Single-residue changes in a nanobody modelled against a Tenacibaculum POTRA domain-containing protein

The target is a POTRA domain-containing protein from Tenacibaculum sp. SG-28, possibly a single domain of it: MRLFKNIGITTLLFLISSLLSAQEYNLKLSAKDNLDRQVLKSITHKNKFKTETALLLEFEKIEAILKRKGYFNYQYTTTKNRNTFTYKFTLQKKQT

The binder is a nanobody (VHH), numbered sequentially along its chain, that starts as: EVQLVESGGGLVQAGGSLRLSCVASGIDIEIQRLAWYRQPPGNERDWVATIAFDVPLNADSVKGRFTVSRDNAKNTLYLQMNSLEPEDTATYYCWDGNNKIWGQGTLVTVSS

Predicted starting complex, target first:
């Protein structure tokens, strides 16, 4: 019985910790042009983050990948809806 | 259209401080991904600091010495530069990451 109460306290602390990390930030990449969407889908990246800083850093990695693929003049618009950060891209012409 | 105008550059002695300003027009800086870059004489343009959604990021070389911030009411991006060193000598550029627009730059010279 007393061991079960200690397990319950540990479970409560874990649930409280889970609630504190429930504030999850989401990264979305989109584009109007179908070819641009295909390029964006080819980029492996994280979509969910514990902090805005982690999301921002992942976006910088995505930008670096686009440059390595030859996209140096892309543009995007940014929207924030709650904790979802959406970057809508126009990739422009690929440079070789 | 988007314009970025830097100011606040000049000559300063090592250990000194400067505050650079970048006044933006044609955008709302609150939602933009904005950055400072610098180009030392004879070198390529290097990233210095970024601000997006009120989250600042600094290059390791300036961490603890430089602070990026913005004033949404004035539509102005700032770079506070403290403990300046001769290697900080460069033309400093404001950058709008969303639209890929550069300012014209402001020269910072740090003398020993």
């Amino acid at each position: 019985m007393r061991l079960f109460k200690n397990i319950g306290i540990t479970t409560l602390l874990f649930l409280i910790s889970s609630l504190l990390s429930a504030q999850e930030y989401n990264l979305k990449l989109s584009a109007k042009d179908n070819l641009d969407r295909q390029v964006l889908k080819s980029i492996t990246h994280k979509n969910k983050f514990k902090t805005e800083t982690a999301l921002l850093l992942e976006f910088e990695k995505i930008e670096a990948i686009l440059k390595r693929k030859g996209y140096f003049n892309y543009q995007y618009t940014t929207t924030k809806n709650r904790n979802t950060f959406t970057y809508k891209f126009t990739l422009q012409k690929k440079q070789t | 259209e988007v314009q970025l105008v830097e100011s606040g550059g000049g000559l300063v002695q090592a250990g000194g401080s400067l505050r650079l300003s970048c006044v933006a027009s044609g955008i709302d800086i609150e939602i933009q991904r904005l950055a400072w870059y610098r180009q030392p004489p004879g070198n390529e343009r290097d990233w210095v600091a970024t601000i997006a959604f009120d989250v600042p990021l600094n290059a390791d070389s300036v961490k603890g010495r430089f602070t990026v911030s913005r004033d949404n009411a004035k539509n102005t991006l700032y770079l506070q530069m403290n403990s300046l060193e001769p290697e900080d000598t460069a033309t400093y550029y404001c950058w709008d990451g969303n639209n890929k627009i550069w300012g014209q730059g402001t020269l910072v010279t740090v003398s020993s």

All structures, and all judgements of whether a change strengthens, weakens or preserves binding, are computed rather than measured.

The first design carries L57D in the binder's CDR2 and is predicted to have lower affinity than the starting sequence. The change replaces a hydrophobic side chain with a short, negatively charged one. Neither sequence can be placed reliably on the target, so no contacts are available to explain the difference. The starting sequence remains the best design so far.

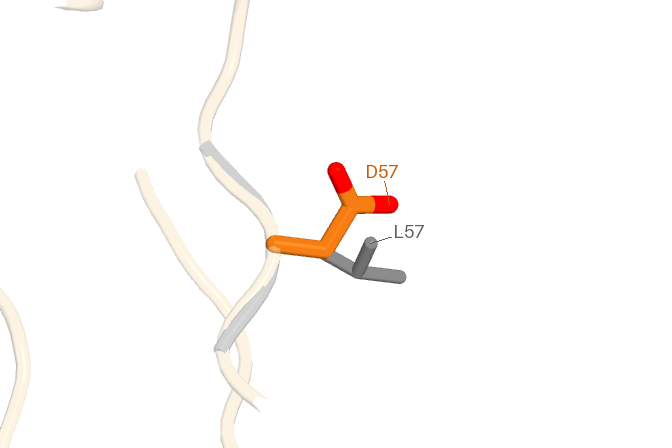
Close-up of L57D with the old binder laid onto the new pose and no target residue near enough to draw; in all close-ups the old side chain is gray, the new one orange and target residues blue. Dashes in these pictures mark polar contacts in a single prediction; the description keeps to bonds found in a majority of the models.

The I29V design, changed in CDR1, is predicted to bind more strongly than the starting sequence. Valine keeps the branched, hydrophobic character of isoleucine with one carbon fewer. The binder now takes up a defined position on the target, yet its V29 makes no consistent contact there. The benefit is presumably indirect, perhaps through the shape of the loop. I29V is carried forward, and this becomes the best design so far.

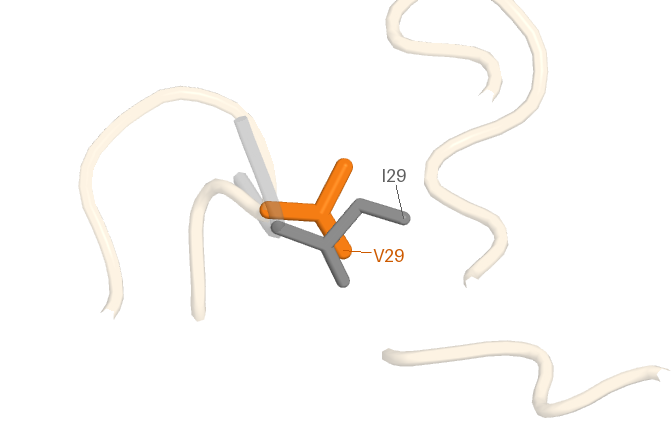
Close-up of I29V, with no target residue within drawing distance.

According to the model, K100R in CDR3 probably impairs recognition of the target severely. In the best design so far, binder K100 forms a salt bridge with target E63 and rests against target Y74. With arginine, no reliable complex is predicted. Since the positive charge is preserved, the likelier difficulty is the longer reach or broader tip of the side chain. Lysine is kept.

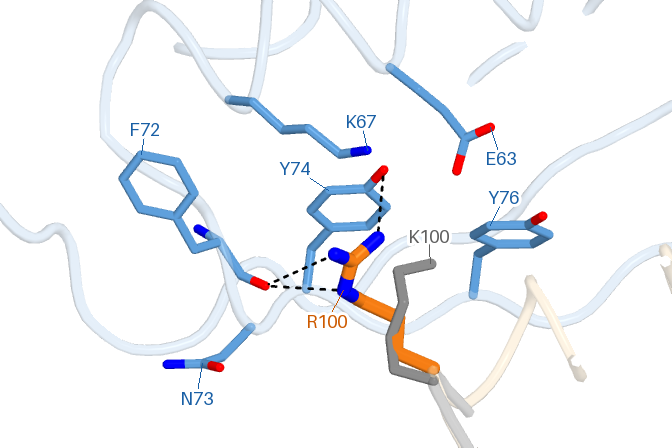
Close-up of K100R with target residues E63, K67, F72, Y74 and Y76.

The design with R33D in CDR1 is classed as strongly lowering predicted affinity. Binder R33 lies against target F59 and Y76 and forms salt bridges with E60 and E63, both on a target helix. Aspartate would bring a negative charge toward these glutamates and is probably too short to cover the aromatic rings. Either effect could explain why the variant has no dependable placement, and the change is discarded.

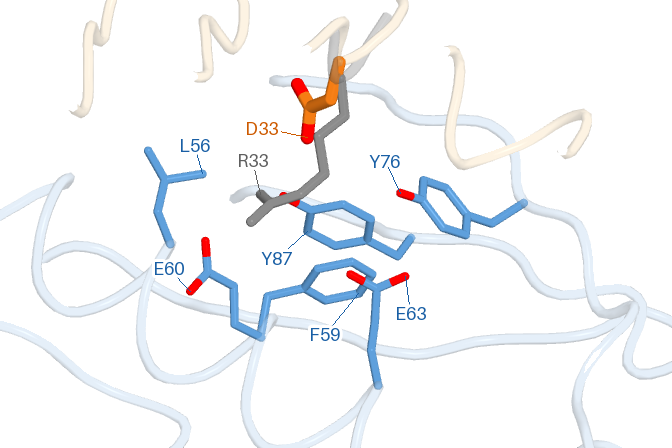
Close-up of R33D, overlaid on the earlier design's pose, with target residues L56, F59, E60, E63 and Y76.

With V55H in CDR2, the nanobody is expected to bind far less strongly than the best design so far. Binder V55 sits against E52, T53 and L56 on the target helix, where a compact nonpolar group can cover the leucine and the carbon atoms of its polar neighbours. The histidine variant yields no well-defined complex, suggesting that a larger, more polar ring fits this surface poorly. Valine stays.

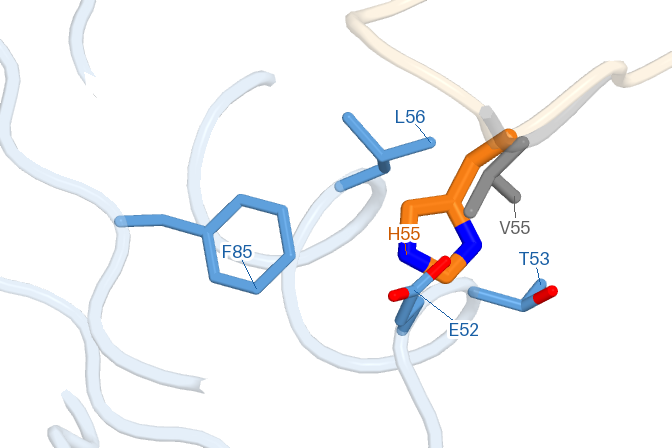
Close-up of V55H, overlaid on the earlier design's pose, with target residues E52, T53, L56 and F85.

In the model, D54Q in CDR2 probably does serious harm to target recognition. Binder D54 has no persistent contact with the target in this design, yet with glutamine the binding position becomes uncertain. The contacts do not account for this result. The change is not adopted.

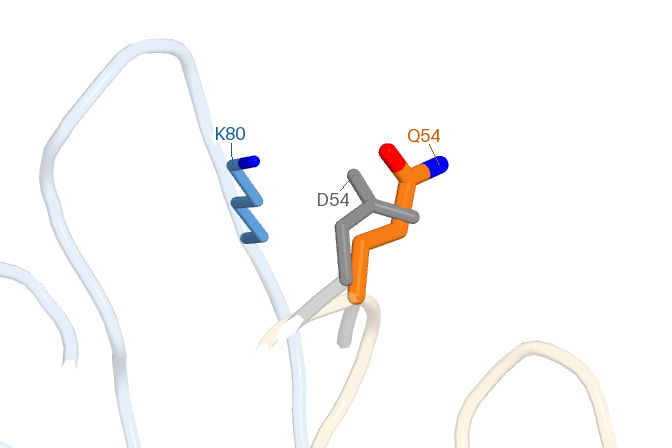
Close-up of D54Q, overlaid on the earlier design's pose, with target residue K80.

Variant F53I, also in CDR2, is predicted to be sharply affinity-lowering. The ring of binder F53 lies across target T78, T79, K80 and F85, on the strand portion of the site. Isoleucine is also hydrophobic, but it is smaller and branches close to the backbone, and its complex cannot be modelled with confidence. This patch appears to need the broad, flat surface of the ring, so phenylalanine is retained.

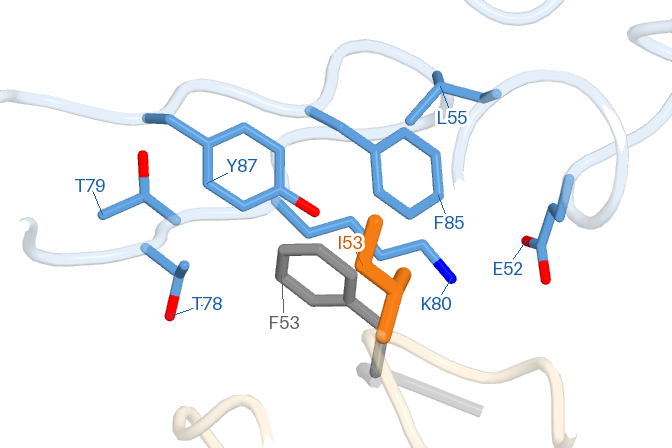
Close-up of F53I, overlaid on the earlier design's pose, with target residues T78, T79, K80 and F85.

For the N98L design, changed in CDR3, modelled binding is much weaker than for the best design so far. Binder N98 nestles against Y76 in a target strand and hydrogen-bonds to its backbone through both main chain and side chain. Leucine is similar in size but lacks the side-chain amide, and no credible binding position is found for the variant. Loss of the amide's hydrogen bonding is a plausible cause. Asparagine is kept.

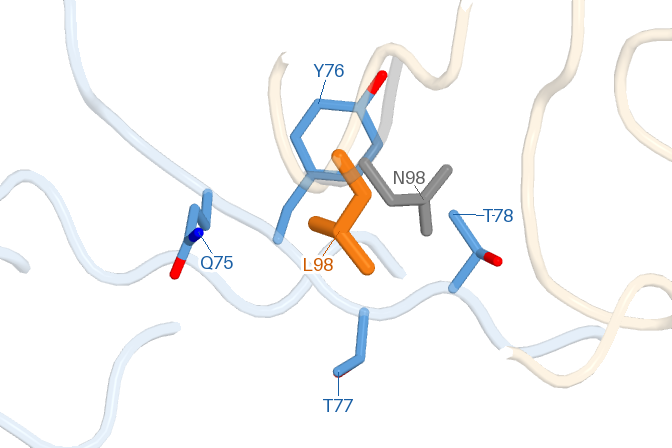
Close-up of N98L, overlaid on the earlier design's pose, with target residues Q75, Y76, T77 and T78.

The model indicates that K100W probably weakens recognition of the target greatly. Tryptophan could in principle stack on target Y74, which binder K100 touches, but it cannot reproduce the salt bridge with target E63, and the variant is not reliably docked. Arginine fares similarly while keeping the charge, so the shared problem may be bulk where a slender chain fits. The best design so far is unchanged.

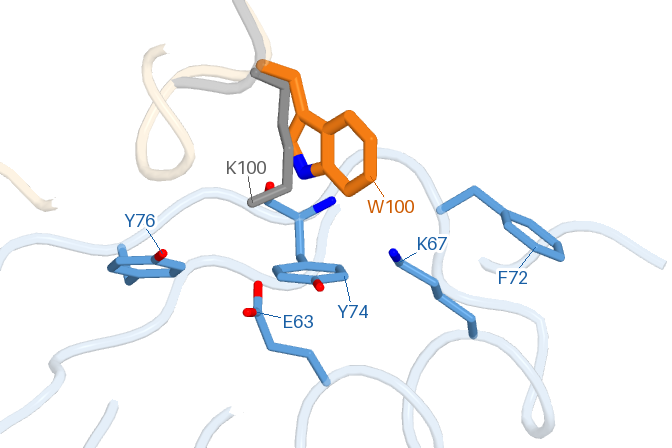
Close-up of K100W, overlaid on the earlier design's pose, with target residues E63, K67, F72, Y74 and Y76.

The design with R33K is classed as strongly enhancing predicted affinity. Like the arginine, binder K33 forms salt bridges with target E60 and E63 and touches F59, but it leaves target Y76 and lies along the helix against L56 and E60. The slimmer side chain seems to seat better there while still supplying the positive charge.

The predicted gain comes despite some apparent costs elsewhere. A backbone hydrogen bond between binder I31 and target T78 disappears, and binder D54 comes close to the similarly charged target E52. Binder K100 also loses its salt bridge with target E63, so that pairing is evidently dispensable in this background. R33K is carried forward, making I29V/R33K the best design so far.

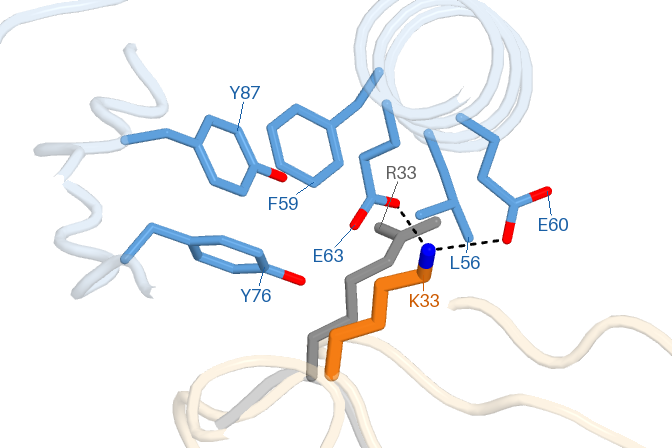
Close-up of R33K with target residues L56, F59, E60, E63 and Y76.

With N98R, the binder is predicted to hold the target far less strongly than the best design so far does. Binder N98 now hydrogen-bonds to target T78 in addition to its bonds and packing with Y76. Arginine can donate hydrogen bonds, but its polar group lies much farther from the backbone, and the variant has no well-defined placement. Polarity alone thus seems insufficient at this close approach to the strand. The change is dropped.

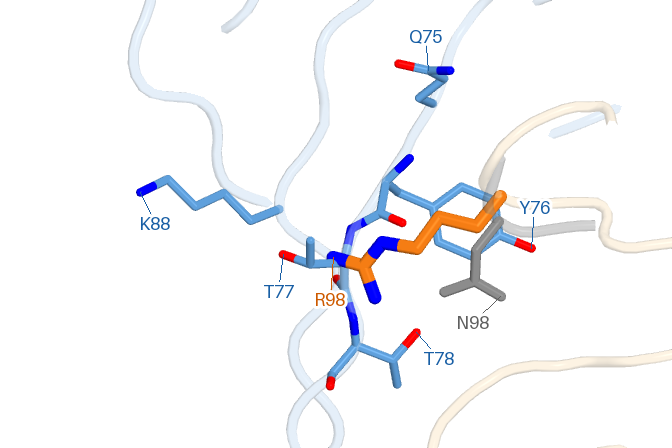
Close-up of N98R, overlaid on the earlier design's pose, with target residues Q75, Y76, T77, T78 and K88.

By the model's estimate, G97T in CDR3 probably disrupts recognition to a large degree. Binder G97 only grazes target Y76, yet with threonine no trustworthy complex is obtained. Glycine takes up little room and permits backbone angles that other residues disfavor, so a branched side chain may crowd the interface or distort the loop beside binder N98. Glycine stays.

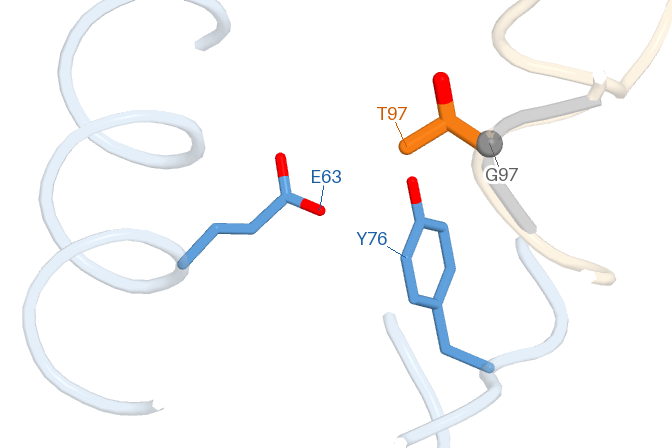
Close-up of G97T, overlaid on the earlier design's pose, with target residues E63 and Y76.

Variant D54Q, this time made on I29V/R33K, is predicted to roughly preserve affinity. Binder D54 lies near the negative charge of target E52, whereas the neutral glutamine merely brushes that residue. Removing the apparent repulsion brings no clear benefit, and aspartate is retained. The same change is very damaging in the model when binder position 33 is arginine, which suggests that the K33 interface is more tolerant and shows that an outcome can depend on its background.

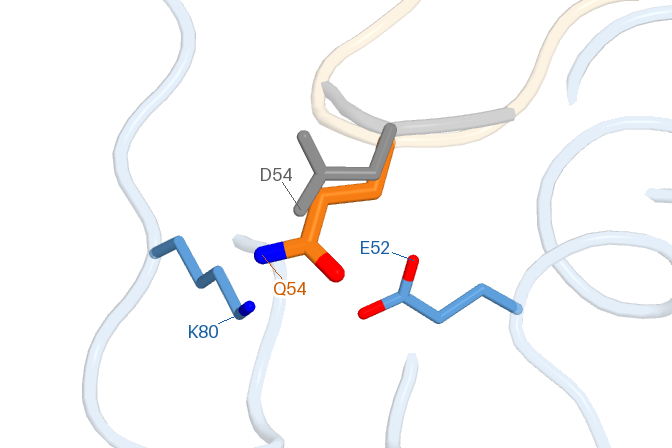
Close-up of D54Q with target residues E52 and K80.

The N98V design is computed to bind far less strongly than the best design so far. Valine has no side-chain group to take over the hydrogen bonding of binder N98 at target Y76 and T78, and the position of the binder becomes uncertain. Together with the leucine and arginine designs, this points to a need for a side chain that is both short and polar. N98 is kept.

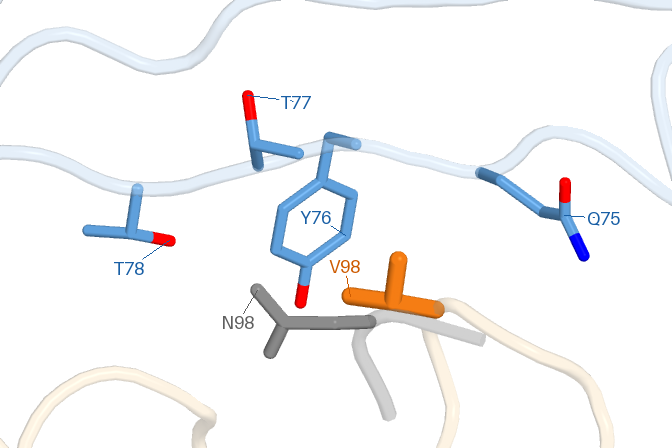
Close-up of N98V, overlaid on the earlier design's pose, with target residues Q75, Y76, T77 and T78.

According to the model, I31T in CDR1 probably enhances recognition of the target. Binder residue 31 makes only glancing contact with target T78 both before and after, and the new interactions appear elsewhere. Binder D54 gains a backbone hydrogen bond with target E52 and a salt bridge with target K80, while binder G97 gains a backbone hydrogen bond with target Y76. The smaller, more polar threonine may let the neighbouring loops settle more closely onto the target. The change is carried forward, and I29V/I31T/R33K becomes the best design so far.

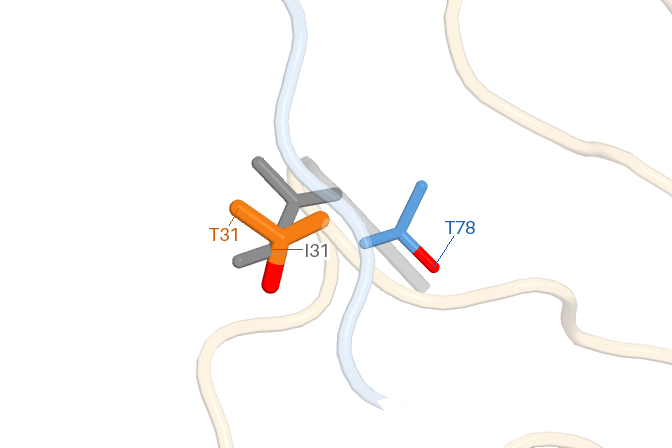
Close-up of I31T with target residue T78.

The design with K33H is classed as lowering predicted affinity. Binder H33 keeps the contact with target F59, adds packing against Y76 and Y87 and hydrogen-bonds to Y87, but it gives up the lysine's contact with L56 and its salt bridges with E60 and E63. Binder T31 gains a backbone hydrogen bond with target T78, while binder D54 loses its bonds to target E52 and K80 and binder N98 its bond to T78. A largely uncharged ring apparently cannot make up for the lost charge pairing, so lysine stays.

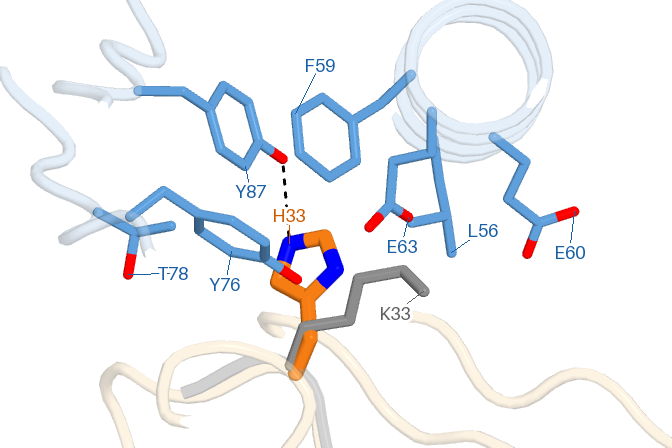
Close-up of K33H with target residues L56, F59, E60, E63, Y76 and Y87.

With A52L in CDR2, modelled binding is about as strong as that of the best design so far. Binder A52 touches target L56, and leucine extends this contact to target T78 and Y87. Binder T31 gains a backbone hydrogen bond with target T78, binder F53 reaches target T79, and binder K33 trades packing on target E60 for packing on Y76. Binder D54 loses both its backbone hydrogen bond with target E52 and its unfavorable closeness to that charge. The gains and losses seem to cancel, and alanine is retained.

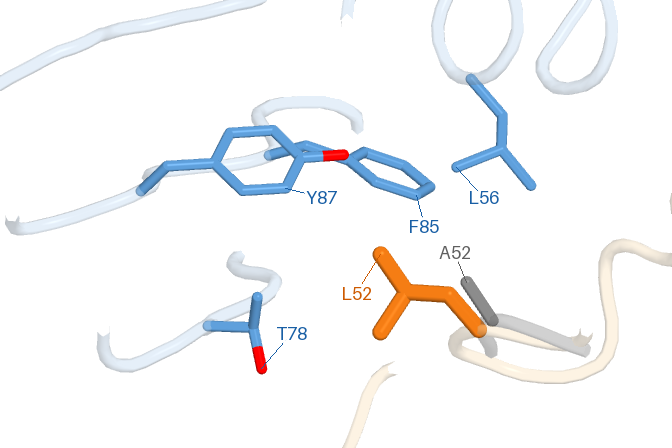
Close-up of A52L with target residues L56, T78, F85 and Y87.

In the model, K33F probably impairs recognition severely. Phenylalanine might suit target L56 and F59, which binder K33 lies against, but it offers nothing to the carboxylates of target E60 and E63, and no reliable complex results. Histidine, which can still hydrogen-bond, suffers less. The series at this position suggests that positive charge is wanted, preferably on a slim chain, and K33 is kept.

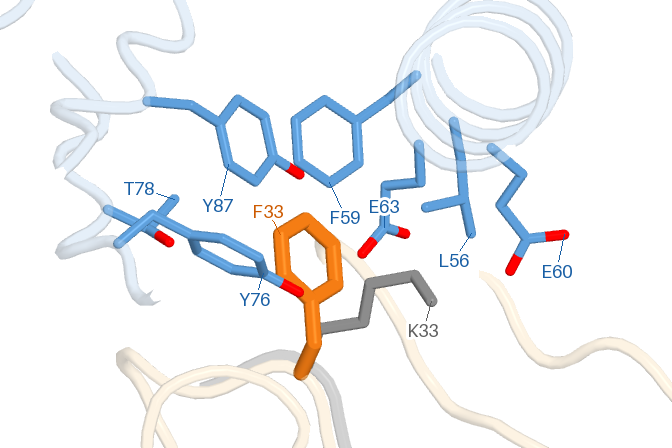
Close-up of K33F, overlaid on the earlier design's pose, with target residues L56, F59, E60, E63 and Y76.

Variant G97V is predicted to be strongly affinity-lowering. Binder G97 now forms a backbone hydrogen bond with target Y76, whereas the valine variant cannot be placed with confidence. Valine and threonine have similar shapes but differ in polarity, so their shared result suggests a problem of space or backbone conformation. The change is not adopted.

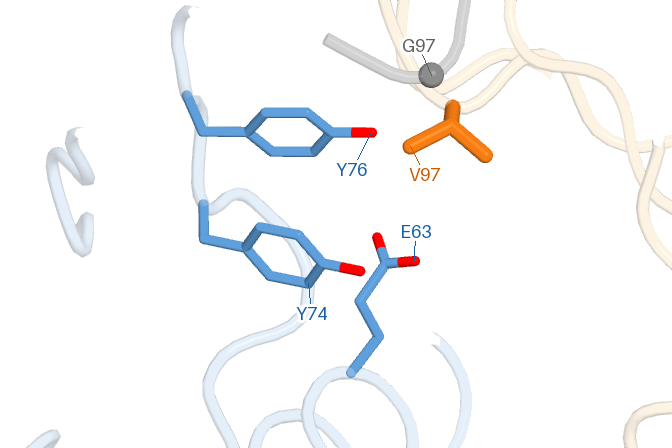
Close-up of G97V with target residues E63, Y74 and Y76.

The best design overall is I29V/I31T/R33K, which has a confidently modelled interface and is predicted to bind far better than the starting nanobody: EVQLVESGGGLVQAGGSLRLSCVASGIDVETQKLAWYRQPPGNERDWVATIAFDVPLNADSVKGRFTVSRDNAKNTLYLQMNSLEPEDTATYYCWDGNNKIWGQGTLVTVSS

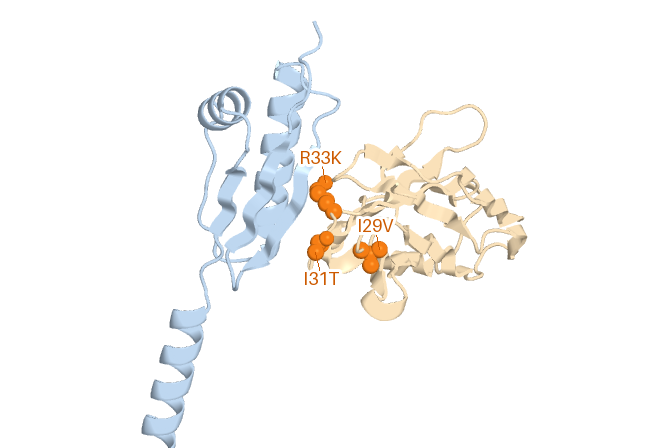
The whole final complex, with the target in pale blue, the binder in pale orange and the side chains that differ from the start as orange spheres.

The predictions favor a binder that engages both the target's helix and its adjacent strands. On the helix, target E60 and E63 are best met by lysine at binder position 33, whose chain also covers L56 and F59. Nonpolar CDR2 residues cover more of this helix, with binder A52, V55 and L57 all touching target L56, and position 52 also accepts leucine without clear gain. Binder F53 supplies an aromatic face for target T78, K80 and F85. Beside it, binder D54 pairs with target K80, although glutamine does about as well in the I29V/R33K background.

Along the strand at target Q75 to T78, the predictions favor hydrogen bonding by the CDR3 backbone from G97 to N99, with glycine at 97, the short amide of asparagine at 98 and a slender lysine at 100 against target Y74. In CDR1, the smaller V29 and T31 appear to help indirectly. The changes to avoid are acidic or aromatic residues at binder position 33, isoleucine at 53, histidine at 55, branched side chains at 97, hydrophobic or long ones at 98 and bulkier ones at 100. Aspartate at 57 is also disfavored, though only on the evidence of the starting sequence.